The starting design was a 65-residue helical minibinder that sat against a bacterial rhodanese domain-containing protein, mainly through its third and fourth helices.

Target sequence: MTLTLQGASSQGRGDKKMSYAGDVSPSQAWQMLSQDKPARLVDVRTRPEWGFVGVPDLSSAGKKTIFLSWQDYPTMQVNPAFAAEIAKAIPDKDTPILFLCRSGARSKAAAMALTAAGYSRCYNVSEGFEGGLDAEHHRGRAGGWKAAGLPWVQE

Starting binder sequence: SLYDRMVKKIKKFRFMSEKEKEELLKELYRIFQEDEKLELRLMAYIFENNPEAKRALKKFIRENQ

Binder residues M43, I46, F47, K54, L57, K58 and I61 gathered around target F52, while binder E36 and E39 formed salt bridges with target R106 and R102, respectively. Nothing was measured in a laboratory: every structure and effect described here was computed. Each step modified the best design so far, called the parent.

The first step combined K54H and K58G, and predicted affinity decreased sharply. Both helix 4 lysines had rested against target F52, and the variant could not be placed reliably on the target. Lysine's long aliphatic stem can cover an aromatic ring, and glycine tends to destabilize helices, so either substitution could have contributed.

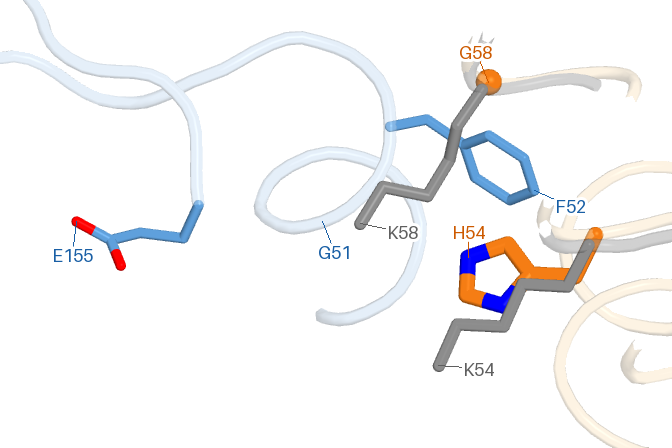
K54H and K58G beside target G51, F52 and E155, with old side chains in gray, new ones in orange and target residues in blue. In every panel, a dashed line is a polar contact in that particular model; the text follows the consensus of the predictions, so the two can differ.

L40I, in helix 3, was expected to hurt. The leucine had lain against target E49 and M76, whereas the isoleucine variant had no dependable binding geometry. The two residues are the same size, which suggested that branching next to the backbone suited this site poorly.

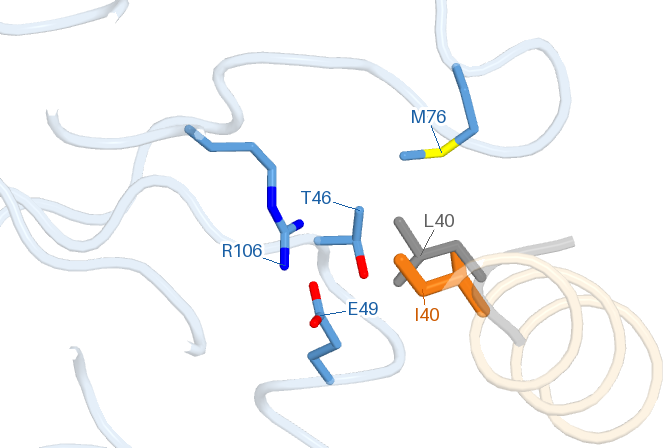
L40I with target T46, E49, M76 and R106.

With I61V, computed binding went down. The isoleucine had met target F52 from helix 4, and the variant's placement was uncertain. Valine is one carbon smaller and may have left the ring less well covered.

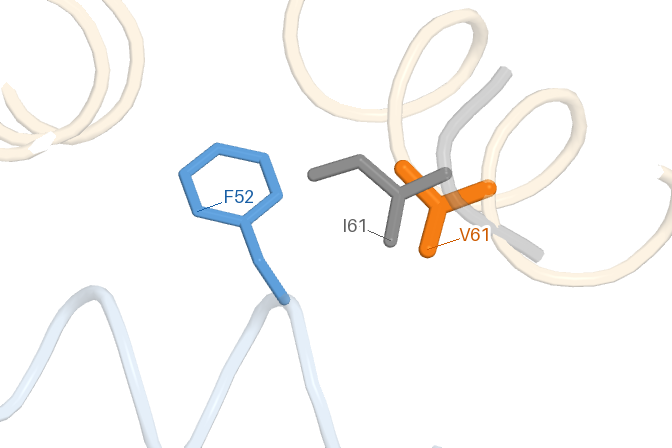
I61V next to target F52.

R41K was predicted to be harmless but offered no clear gain. Neither residue at this helix 3 position made lasting contact with the target. Shifts elsewhere, including a new salt bridge from binder E48 to target R47, had little net effect, and the parent was retained.

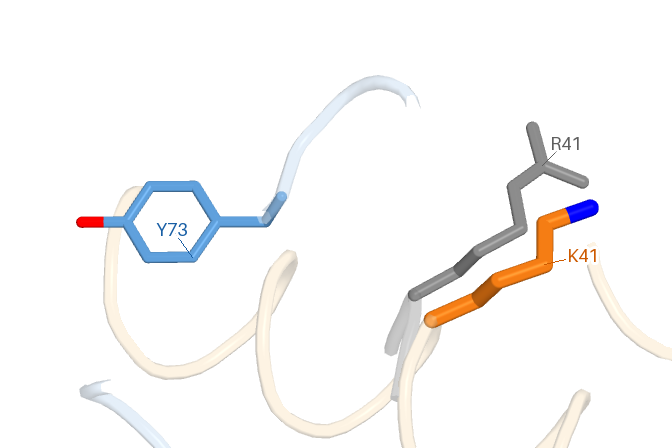
R41K shown with target Y73.

Predicted affinity decreased with E36L. Leucine could not replace the salt bridge from this helix 3 glutamate to target R106, and no trustworthy arrangement of the complex emerged. A negative charge probably suited this arginine-bearing patch.

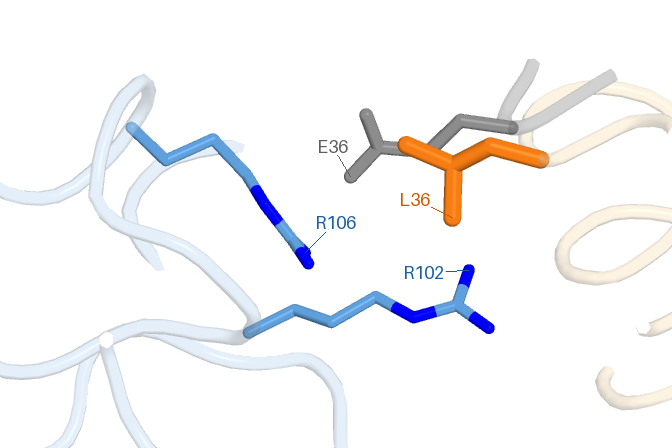
E36L near target R102 and R106.

Computed binding went up substantially with F32I, in helix 2. The phenylalanine had only grazed target R102 and R139, whereas isoleucine hydrogen-bonded to R102 through its backbone. Binder Q33 moved from target L133 to R139, binder E34 gained a hydrogen bond to target H137, and binder E36 settled against R102. Removing the bulky ring plausibly let this stretch of the binder sit closer. The variant became the parent.

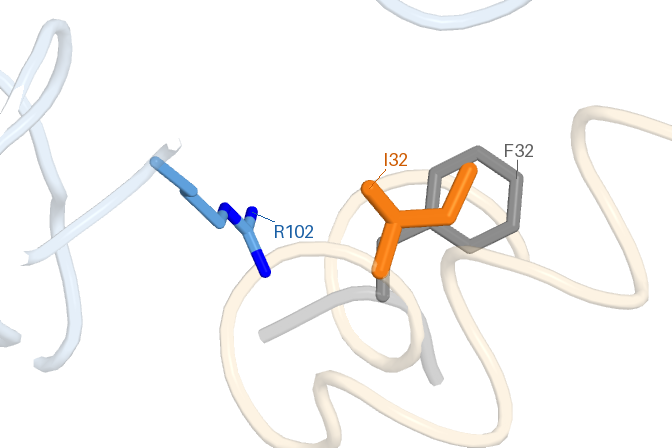
F32I alongside target R102.

Together, E34L and F47I were predicted to be very harmful. Binder E34 had supplied the hydrogen bond to target H137, and binder F47 had covered target R47, P48 and F52. The variant lacked a reliable pose, and the loss of the polar group could not be separated from that of the aromatic ring.

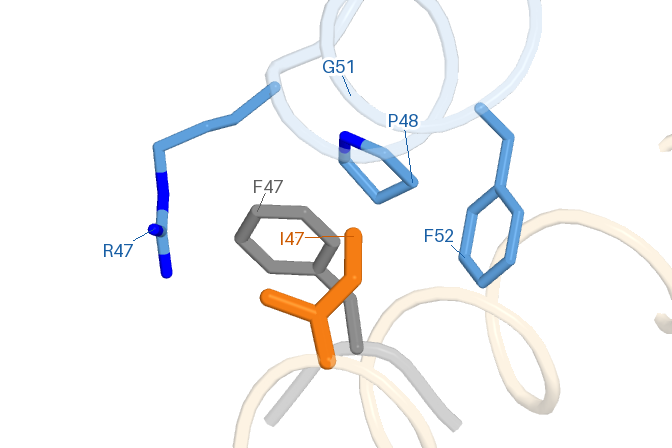
F47I with target R47, P48, G51 and F52.

The next step paired E39L with A44Q in helix 3, and computed binding went down steeply. Binder E39 had contacted target E49 and formed a salt bridge with R102, but leucine merely brushed R102. Glutamine kept the alanine's contact with target Y73 and also reached P48, so the contacts cast more suspicion on position 39.

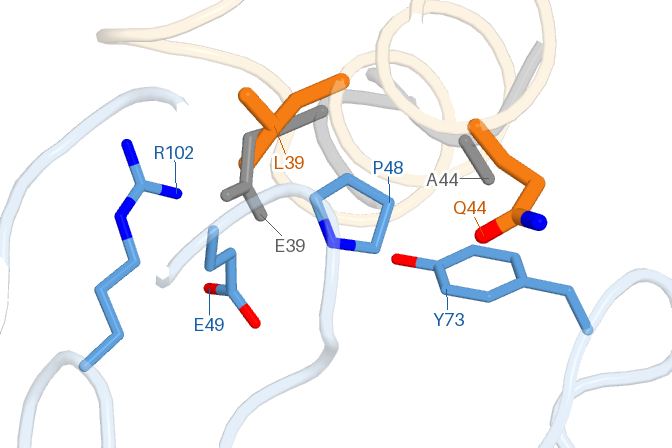
E39L and A44Q among target P48, E49, Y73 and R102.

E39L alone was also expected to hurt greatly. Leucine again lost target E49 and only skimmed R102, while binder K58 parted from target E155. This substitution was thus sufficient for a large predicted loss, leaving the effect of A44Q unresolved.

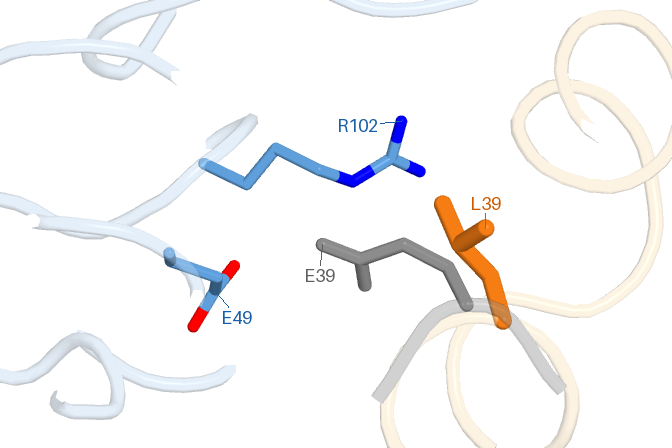
E39L beside target E49 and R102.

When E34L was combined with A44V, predicted affinity decreased markedly. In the parent, E34 had bonded to target H137 and A44 had fitted against target Y73; the variant's position was poorly defined. Both failed designs containing E34L pointed toward a role for that hydrogen bond, but neither isolated it, and valine might also have crowded the tyrosine.

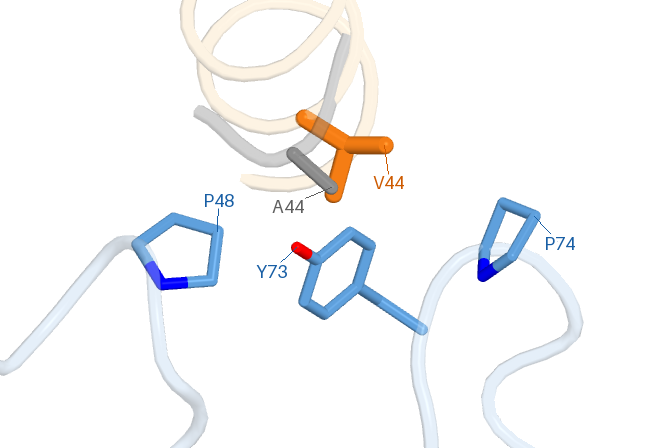
A44V with target P48, Y73 and P74.

E39M increased predicted affinity greatly. Methionine gave up the salt bridge but stayed against both target E49 and R102, and it removed a negative charge that had sat near target E49 and E130. Since leucine had also removed that charge, the likely difference was methionine's longer, flexible chain, which could relieve repulsion while preserving packing. Binder Y29 and Q33 also gained hydrogen bonds to target H138 and the R139 backbone, respectively, although contacts from binder L40 and E48 were trimmed. E39M joined F32I in the parent.

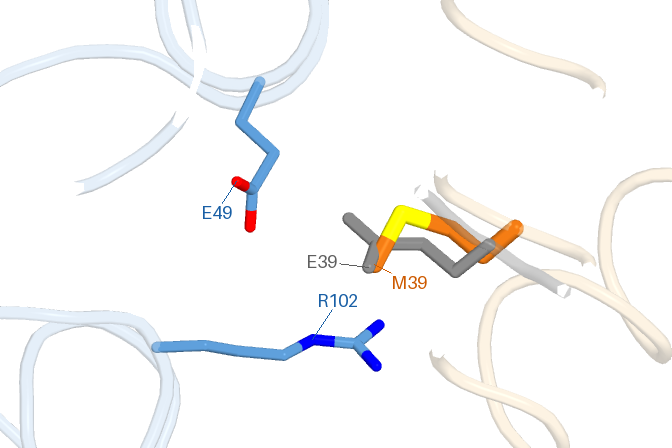
E39M beside target E49 and R102.

L40M left computed binding essentially unchanged and was not kept. Methionine traded the leucine's contact with target E49 for T46 and M76, and binder Q33 lost its bond to the target R139 backbone. The site appeared to accommodate a flexible hydrophobic chain more readily than isoleucine.

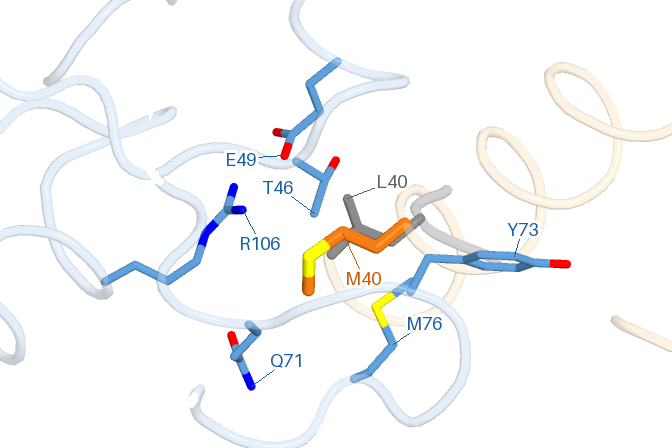
L40M among target T46, E49, Q71, Y73, M76 and R106.

I32D was predicted to be strongly harmful. The isoleucine's backbone had bonded to target R102, but the aspartate variant had no credible placement. Despite the nearby arginine, an acid seemed unsuitable, perhaps because aspartate offers little nonpolar surface and favors helices poorly.

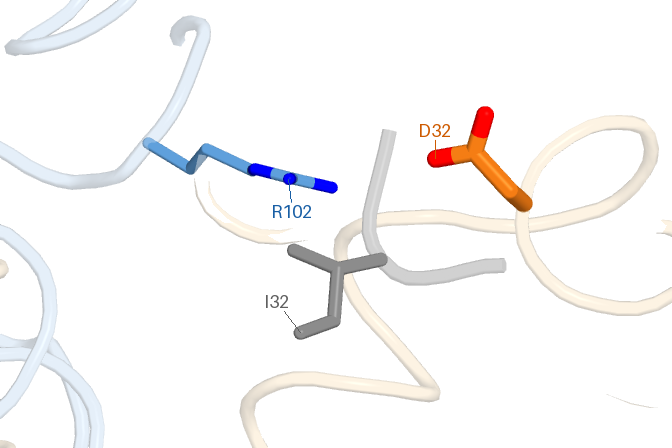
I32D near target R102, with the variant laid onto the parent's pose.

Computed binding went far down with I46V and I61K. Both isoleucines had flanked target F52. Valine no longer held any steady contact, while lysine still touched F52 and hydrogen-bonded to its backbone, but brought a positive charge close to target K146. Binder Y29 also left target H138 for F52. Lost packing, repulsion or both could have accounted for the decline.

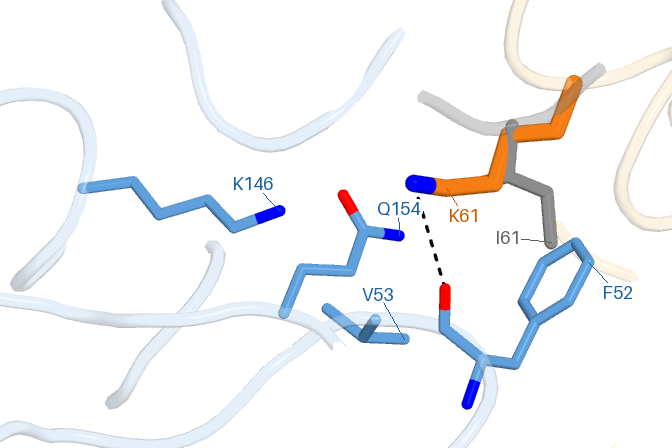
I61K with target F52, V53, K146 and Q154.

The helix 3 pair K37E and F47W was expected to help. Position 37 had no persistent target contact before or after. Tryptophan retained the phenylalanine's contacts with target R47, P48 and F52 and extended to G51, while binder L40 and E48 regained target R106 and Y73, respectively. The larger ring offered the more visible explanation, although a contribution from the charge reversal could not be excluded. Both substitutions were carried forward.

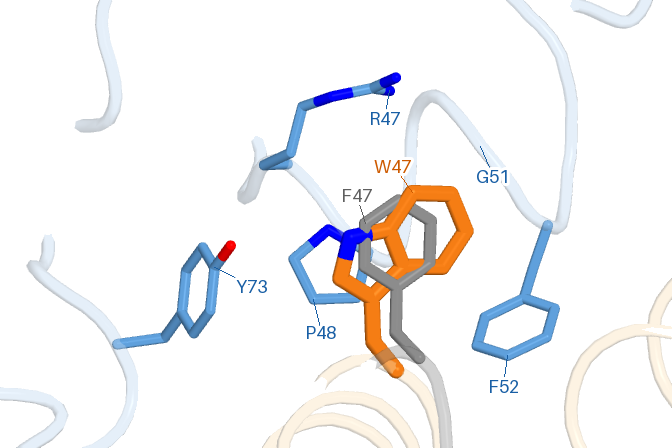
F47W with target R47, P48, G51, F52 and Y73.

I32A decreased predicted affinity. Alanine preserved the backbone hydrogen bond to target R102, and binder E36 gained a salt bridge to that arginine, but binder Y29 lost target H138 and binder Q33 no longer lay against target R139. Isoleucine's bulk therefore seemed to help position helix 2, and the parent was retained.

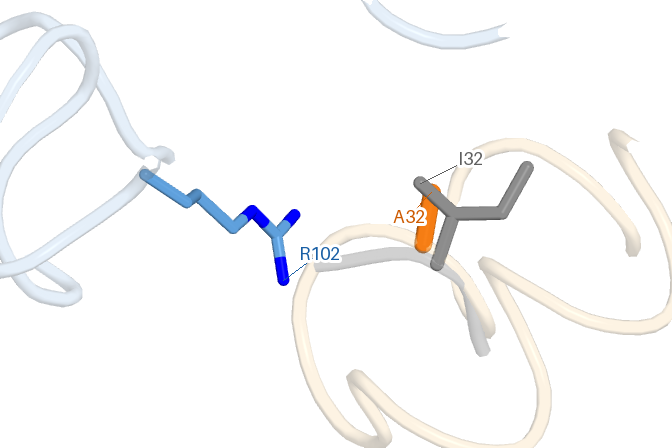
I32A alongside target R102.

The best design carried F32I, K37E, E39M and F47W. Its interface was modelled with confidence, and its predicted binding was far stronger than that of the starting design.

Final binder sequence: SLYDRMVKKIKKFRFMSEKEKEELLKELYRIIQEDEELMLRLMAYIWENNPEAKRALKKFIRENQ

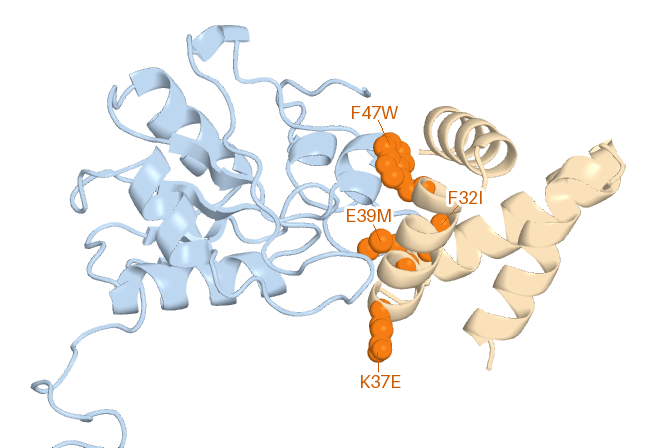
The final complex, with the target in pale blue, the binder in pale orange and side chains that differ from the start as orange spheres.

Overall, the predictions favored a binder that surrounded target F52 with nonpolar surface from M43, I46, W47, L57, I61 and the stems of K54 and K58, with the large aromatic at 47 also covering target R47, P48 and G51. Near target E49, R102 and R106, they favored methionine at binder position 39, leucine or methionine at 40, and glutamate at 36. At 32, a medium-sized aliphatic residue ranked best, accompanied by hydrogen bonds from binder Y29, Q33 and E34 to the target loop spanning H137 to R139. The predictions argued against leucine at 36 or 39, isoleucine at 40, valine at 61, and phenylalanine, alanine or aspartate at 32. More tentatively, because the evidence came from paired substitutions, they disfavored shortening the other side chains around target F52, removing binder E34, or placing a positive charge beside target K146.